# Substitutions in a minibinder against the flavodoxin WrbA

The target was the multimeric flavodoxin WrbA from Enterococcaceae.

Target sequence: MKTLVLNGSPHRKGDTAALLSELCKNLDGSIDVFSAYHDQIQPCDDCRQCWKKATCRLDDKMQELYQKINEYDNVIIASPLYFSELSDSLISMCSRFQYFWISRFFKEKELVNKLKNGVLIIVGAGDGTTVNAEKTAEIIFRHLKTTCIGQIFSLNTSKLAAKNDLVALKKAEDLAVRLNQLYLEESLGE

Starting binder sequence: GEKSMEEFISLFREKAKKDPEKVKKEDLDDALFYGLNQFGLRGNKELYDKFAKALNEIYKEVKNS

Predicted structure:
């Protein structure tokens, strides 16, 4: 089983990382992490090369994701809430997935052809809502042919750190087990 | 900018008229999301409404033909 993680947190250690660690330690197989803050992935710059050719000119780590996108069975989106939304750097990194839609819609080239299962992780200090972040994540998942099967929220981190949020940690463990089960079921063709 | 937005609308219309059966509601949503990311529409309700109106009219036109 291969899992893609889209990490929207600027912190290598913190509330997002705590829930990601709990989920990922219970996942079978390999995990590739793409960090919006640490992998130096440029946002889409609207050069429009993909309107004419099914190629993206930005030569950064996103090219590895493009080559591997059909190898992943799962996609994890993990982000803090900034202005009741996914982090700005995560949205900027994920703007590079518009290449997939442009290629399909304008060039009839289906670069993403594997169905995936997804999990959304959101952390918040207690001063926001998740509705807009969930809608944005749904659009990102759709660009990756991913169905979100569950969500892990820790929304009062100013008073209860995610590493101590037993409900969120249990959800992370249970969803990891569920992803492992879905992989076995789908691999058996049931 | 607005010139880039108008060029995109024109290309969306051209593709949608050429292959109307391949245009789904999800494509309209993805085009709107592209505009939010690339044309500076998140903080400009008037420009967003203009963009959304144009794309919705194209979608309705190709689904009614």
């Amino acid at each position: 089983m291969k899992t893609l993680v889209l990490n929207g947190s600027p912190h290598r250690k913190g509330d997002t990382a705590a829930l990601l660690s709990e989920l990922c330690k219970n996942l079978d197989g390999s995990i590739d992490v793409f960090s919006a803050y640490h992998d130096q992935i440029q946002p889409c710059d609207d050069c429009r090369q993909c309107w004419k050719k099914a190629t993206c000119r930005l030569d950064d780590k996103m090219q590895e994701l493009y080559q591997k996108i059909n190898e992943y069975d799962n996609v994890i989106i993990a982000s803090p809430l900034y202005f009741s939304e996914l982090s700005d750097s995560l949205i900027s990194m994920c703007s590079r997935f518009q290449y997939f839609w442009i290629s399909r819609f304008f060039k009839e080239k289906e670069l993403v052809n594997k169905l995936k299962n997804g999990v959304l992780i959101i952390v918040g200090a207690g001063d926001g809502t998740t509705v807009n972040a969930e809608k944005t994540a749904e659009i990102i998942f759709r660009h990756l042919k991913t169905t979100c099967i569950g969500q892990i929220f820790s929304l009062n981190t100013s008073k209860l750190a995610a590493k101590n949020d037993l409900v969120a940690l249990k959800k992370a463990e249970d969803l990891a087990v569920r992803l492992n089960q879905l992989y076995l079921e789908e691999s058996l063709g049931e | 900018g607005e010139k880039s937005m108008e060029e995109f609308i024109s290309l969306f219309r051209e593709k949608a008229k050429k292959d109307p059966e391949k245009v789904k509601k999800e494509d309209l949503d993805d085009a709107l999301f592209y505009g939010l990311n690339q044309f500076g529409l998140r903080g400009n309700k008037e420009l967003y409404d203009k963009f959304a109106k144009a794309l919705n009219e194209i979608y309705k036109e190709v689904k009614n033909s």

All structures and binding effects described here were computed, not measured.

## Phe8 to His, Phe12 to Met and Tyr34 to Met

With these three substitutions, the binder was predicted to bind less strongly than the starting design, which remained the template (the best design so far). In its first helix, Phe8 had rested against target Trp51, Trp101 and Phe106, and Phe12 against target Phe105. In its second, Tyr34 had hydrogen-bonded to target Asp46 and Trp51. The mutant could not be placed reliably, and no single substitution could be blamed.

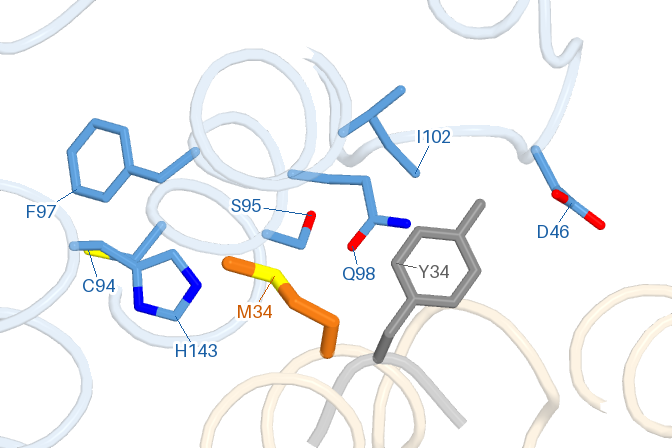
Tyr34 to Met, with the old side chain gray, the new one orange and target residues, including Asp46, Gln98 and Ile102, blue. Each close-up shows one of several predicted models, with close polar atoms joined by dashes; only those that persist from model to model count as bonds in the text.

## Phe8 to Trp

The predicted effect of Phe8 to Trp on binding was negative, and the template was kept. No dependable binding geometry emerged. The larger indole may have fitted poorly among target Trp51, Trp101 and Phe106, which had accommodated a phenyl ring.

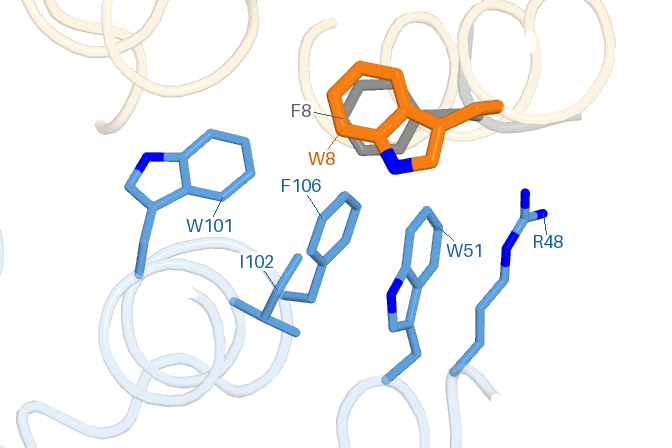
Phe8 to Trp, near target Trp51, Trp101 and Phe106.

## Asp29 to Glu and Asn37 to Met

Bearing Asp29 to Glu and Asn37 to Met, the binder was expected to bind more strongly, and it became the template. In the second helix, Asp29 had only grazed target Arg142, whereas the longer Glu formed a salt bridge with it. Binder position 37 exchanged a hydrogen bond to target Gln98 for packing against target Ile91 and Ser95. Either better charge pairing or added nonpolar contact could have helped, and contacts elsewhere also shifted.

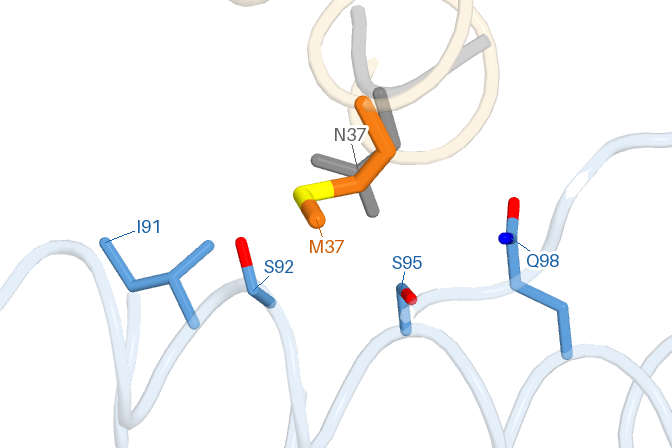
Asn37 to Met, with target Ile91, Ser95 and Gln98.

## Leu11 to Phe

The Leu11 to Phe mutant was a weaker predicted binder than the template and was dropped. Both side chains reached from the first helix to target Trp51 and Phe106, so the ring found no new partner. Binder Lys22 also lost its salt bridge to target Glu108, perhaps because the extra bulk shifted the binder.

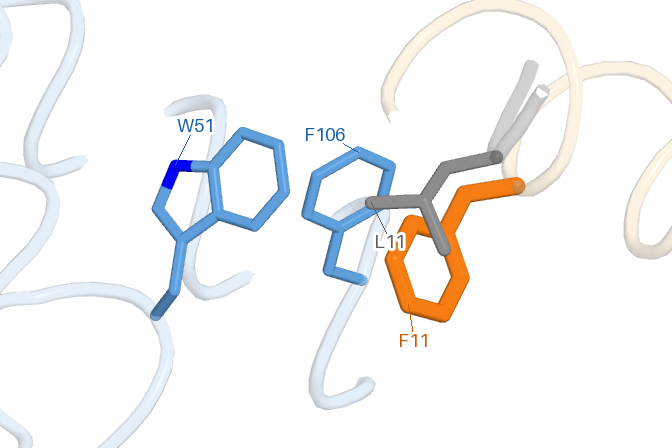
Leu11 to Phe, beside target Trp51 and Phe106.

## Phe12 to Tyr and Glu26 to Met

This double mutant's affinity was estimated to be lower than the template's, and neither substitution was kept. Binder position 12 still lay against target Phe105, and position 26 against target Arg142. Binder Lys15 even gained a hydrogen bond to the backbone of target Phe105, so the contacts did not explain the decline.

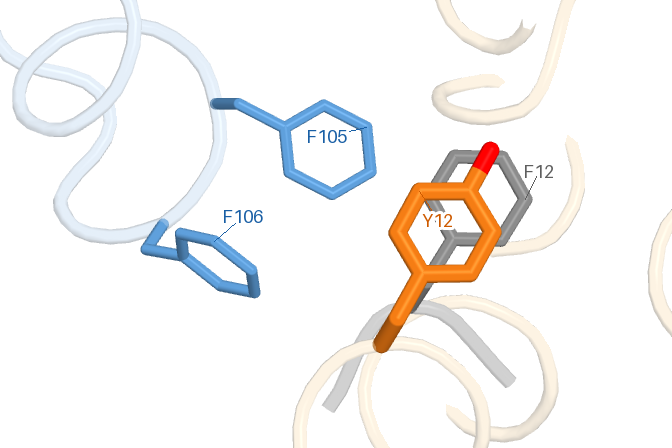
Phe12 to Tyr, with target Phe105 and Phe106.

## Asp19 to Glu

For Asp19 to Glu, the computed verdict was no real difference, and the template stood. This binder loop residue sat close to target Glu108, and lengthening it left the two negative charges near each other.

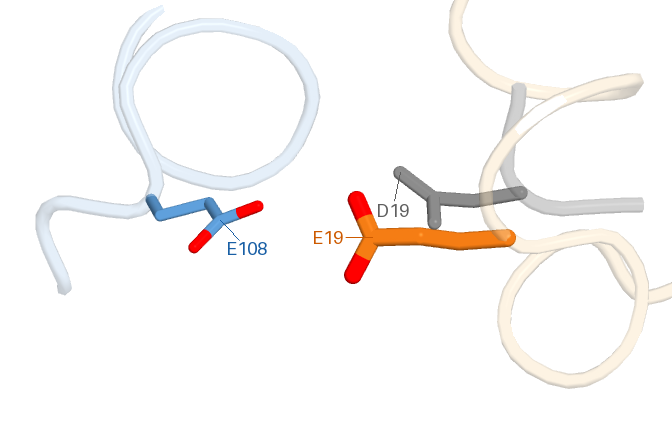
Asp19 to Glu, near target Glu108.

## Asp30 to Ser

Once Asp30 was changed to Ser, the binder was predicted to bind more strongly, and the substitution was carried forward. From the second helix, Asp30 had formed salt bridges with target Arg104 and Arg142. Ser instead hydrogen-bonded to target Arg142 and His143 while staying against target Trp101, and binder Glu26 and Asp27 gained hydrogen bonds to the target. A small neutral group may have cost less to shield from water than a carboxylate, outweighing the lost salt bridges.

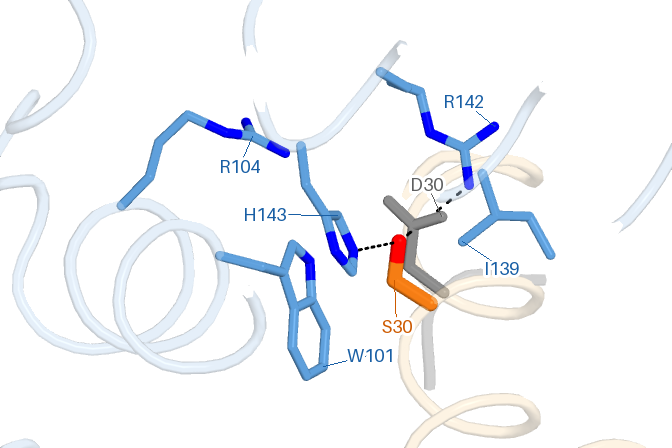
Asp30 to Ser, among target Trp101, Arg104, Arg142 and His143.

## Leu36 to Ile

The modelled effect of Leu36 to Ile was neutral, and Leu was retained. Neither isomer made lasting contact with the target from this second-helix position, which probably explained the indifference.

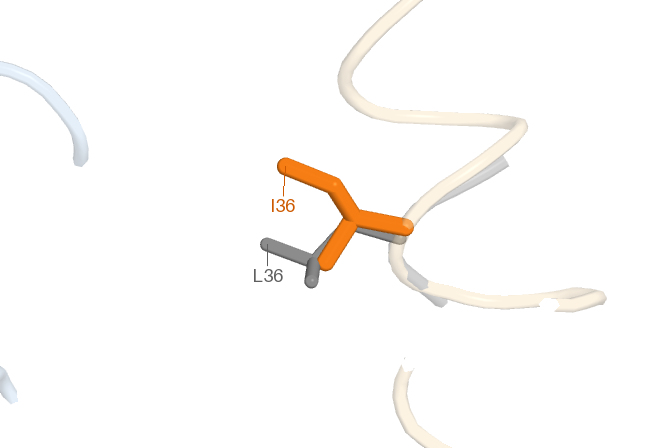
Leu36 to Ile, with no target residue close enough to be drawn.

## Arg42 to Gln

Carrying Arg42 to Gln, the binder was expected to bind with about the same strength, so the template was unchanged. This loop arginine had hydrogen-bonded to the backbone of target Cys44, while Gln found no persistent partner. That bond apparently contributed little.

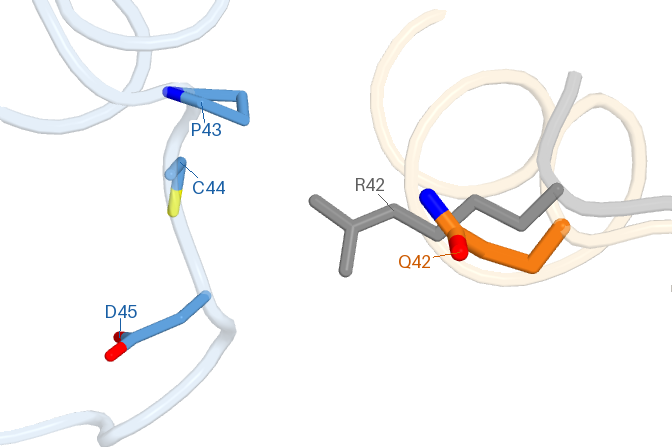
Arg42 to Gln, near target Pro43, Cys44 and Asp45.

## Lys15 to Gly

The Lys15 to Gly mutant was a far weaker predicted binder than the template and was discarded. Lys15 had both leaned on target Phe105 and paired its charge with target Glu108. Gly did neither, and binder Phe8 and Phe33 also lost some packing. Glycine's flexibility may additionally have loosened the first helix.

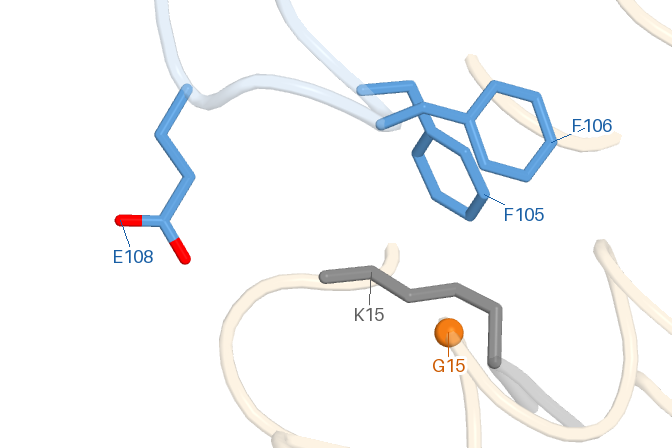
Lys15 to Gly, with target Phe105, Phe106 and Glu108.

## Phe8 to Met

The affinity of the Phe8 to Met mutant was estimated to be close to that of the template, which was retained. Met kept contact with target Trp51 and Phe106 but not Trp101. A flexible nonpolar chain seemed able to adapt to this site where the bulkier Trp had not.

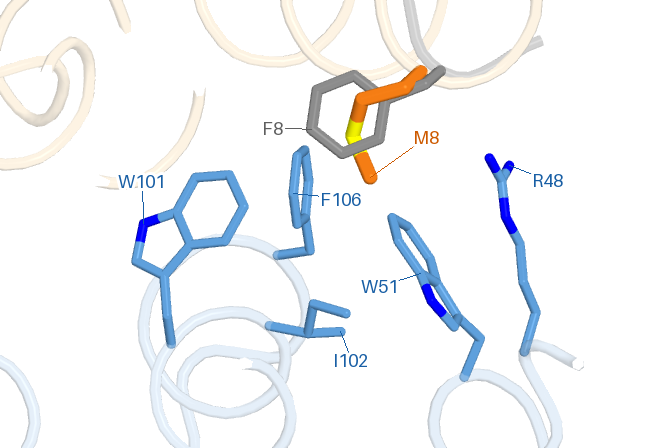
Phe8 to Met, among target Trp51, Trp101 and Phe106.

## Glu7 to Lys and Lys22 to Leu

For Glu7 to Lys with Lys22 to Leu, the prediction was worse binding, and both were dropped. Binder Glu7, in the first helix, had formed a salt bridge with target Arg48, and the loop residue Lys22 another with target Glu108. Their replacements scarcely met the target. Lost charge complementarity was a plausible cause, though the two effects could not be separated.

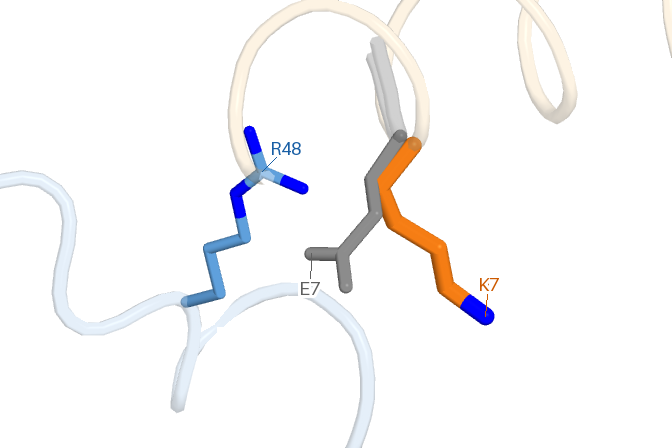
Glu7 to Lys, beside target Arg48.

## Glu26 to Asn

With Glu26 changed to Asn, the binder was predicted to bind about as strongly, and Glu stayed. Asn still rested against target Arg142, but the backbone hydrogen bond to it disappeared, as did those from binder Ser30 to target Arg142 and His143. This suggested that Ser30's advantage had not depended chiefly on its hydrogen bonds.

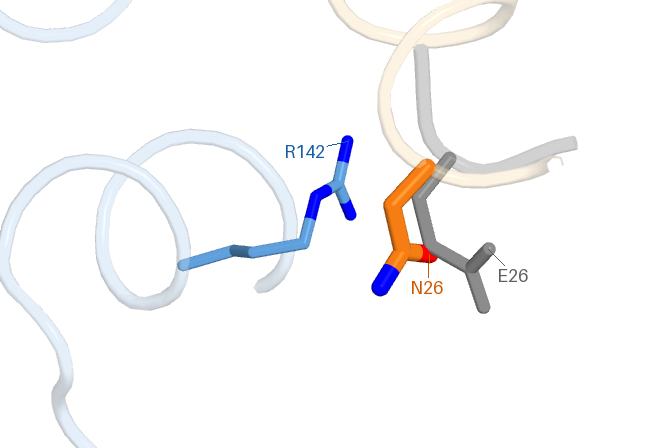
Glu26 to Asn, beside target Arg142.

## Ser4 to Ala

The computed effect of Ser4 to Ala was positive, and this mutant became the template. Near the start of the first helix, Ala gave up side-chain hydrogen bonds to target Asp46 and Arg48 but kept the backbone bond to Arg48. Binder Phe12 and Tyr34 gained packing against target tryptophans, while some other contacts lapsed. Alanine's preference for helices, or a subtle reseating of the binder, may have been worth more than the hydroxyl.

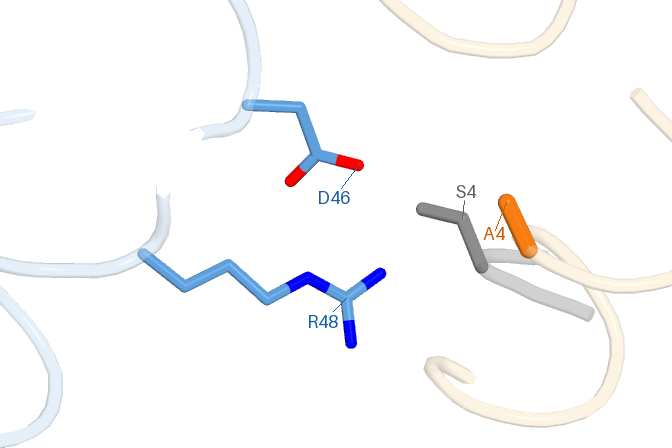
Ser4 to Ala, with target Asp46 and Arg48.

## Glu6 to Leu, Leu11 to Glu and Ser30 to Pro

Bearing these three substitutions, the binder was expected to bind more strongly, and all entered the template. Binder position 6 made no sustained target contact before or after. Glu11 lay against target Trp51 and Phe106, whereas Leu had by then touched only Trp51. Binder Pro30 stayed against target Trp101 without serine's hydrogen bond to target Arg142. This fitted a preference for a compact, uncharged residue there, but no substitution could be credited alone.

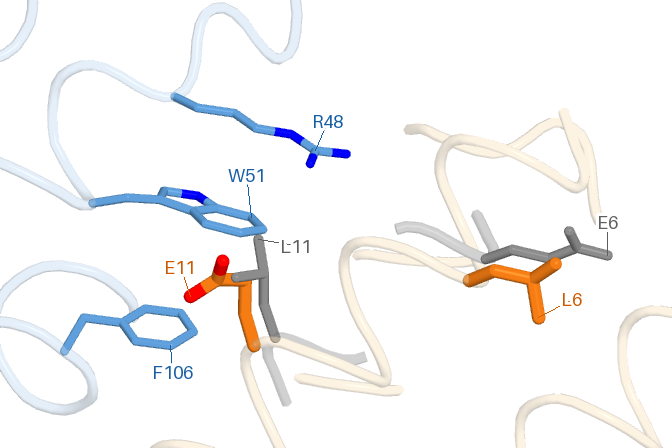
Leu11 to Glu and Glu6 to Leu, with target Arg48, Trp51 and Phe106.

## Phe8 to Met and Phe33 to Met

This double mutant was a much weaker predicted binder than the template and was set aside. Met8 added contacts with target Phe105 and Phe106, and Met33 touched target Ile139 as Phe had. However, target Arg48 lost its hydrogen bond to binder Ala4 and its salt bridge with binder Glu7. The earlier tolerance of Met8 cast suspicion on Met33 or the combination, although the template had since changed.

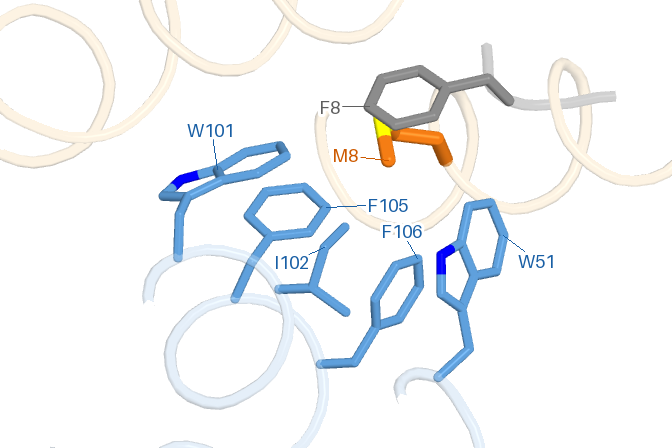
Phe8 to Met, with target Trp51, Trp101, Phe105 and Phe106.

## Lys22 to Thr, Glu29 to Leu and Pro30 to Gln

This triple mutant's affinity was estimated to be far below the template's, and it was not kept. Binder Thr22 and Leu29 could not maintain the salt bridges to target Glu108 and Arg142, respectively. Binder Gln30 gained packing and a hydrogen bond with target His143. The missing charge pairs may have outweighed that gain, or the longer Gln may itself have fitted poorly.

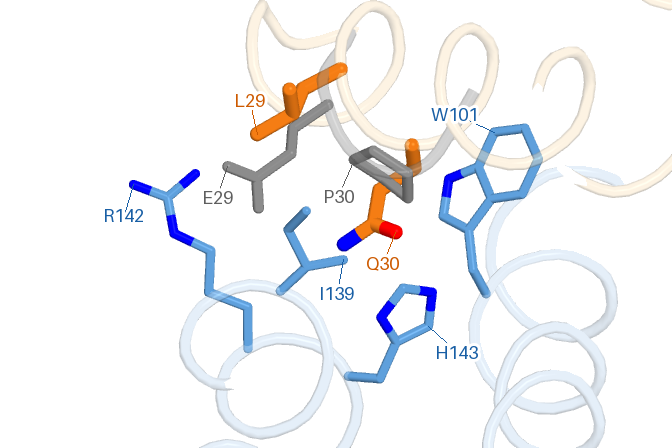
Pro30 to Gln and Glu29 to Leu, near target Trp101, Ile139, Arg142 and His143.

## Tyr34 to Asn

For Tyr34 to Asn, the computed verdict was far worse binding, and Tyr was retained. It had hydrogen-bonded to target Asp46 and Trp51 while packing against them and against target Gln98 and Ile102. The mutant had no trustworthy placement on the target. Asn presumably lacked both the reach for those bonds and the ring surface for that packing.

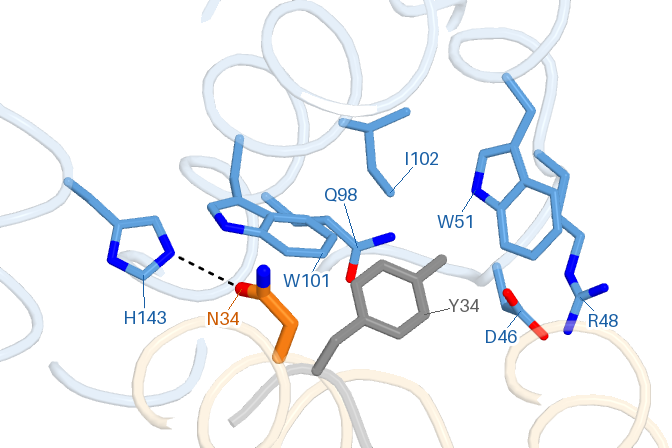
Tyr34 to Asn, with target Asp46, Trp51, Gln98 and Ile102.

## The resulting design

The best design combined Ser4 to Ala, Glu6 to Leu, Leu11 to Glu, Asp29 to Glu, Asp30 to Pro (by way of Ser) and Asn37 to Met. It was predicted to bind far better than the starting design, with a confidently modelled interface.

Final binder sequence: GEKAMLEFISEFREKAKKDPEKVKKEDLEPALFYGLMQFGLRGNKELYDKFAKALNEIYKEVKNS

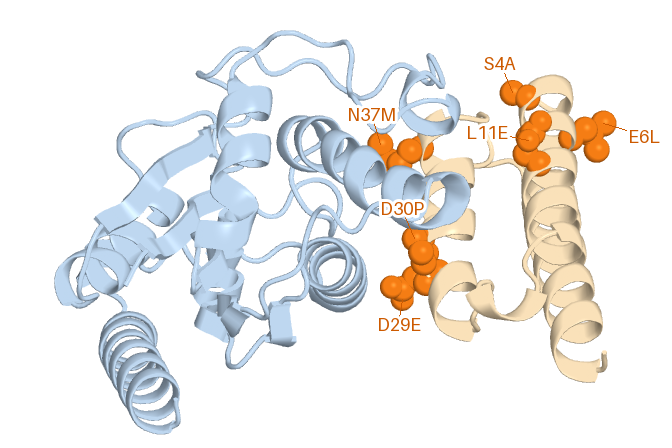
The whole final complex, with the target pale blue, the binder pale orange and side chains that differ from the start as orange spheres.

## What the target wanted from a binder

The predictions favored nonpolar cover for target Trp51, Trp101, Phe105 and Phe106. Binder Tyr34 supplied both a ring and hydrogen bonds, and Phe8 and Phe12 added aromatic packing. Binder Phe33 and Met37 extended the cover to target Ile139 and Ile91.

Around this patch, the favored designs paired binder Glu7 with target Arg48, Asp27 with target Arg104, Glu29 with target Arg142, and Lys15 and Lys22 with target Glu108. Of these, only Lys15, which also packed against the aromatic patch, was tested alone. Compact, uncharged residues were preferred at binder positions 4 and 30, even at the expense of polar contacts.

The predictions argued most clearly against stripping the long side chain from binder Lys15 or the ring from Tyr34, and also against larger rings at positions 8 and 11. Combined substitutions that broke the salt bridges to target Arg48, Glu108 or Arg142 were likewise disfavored.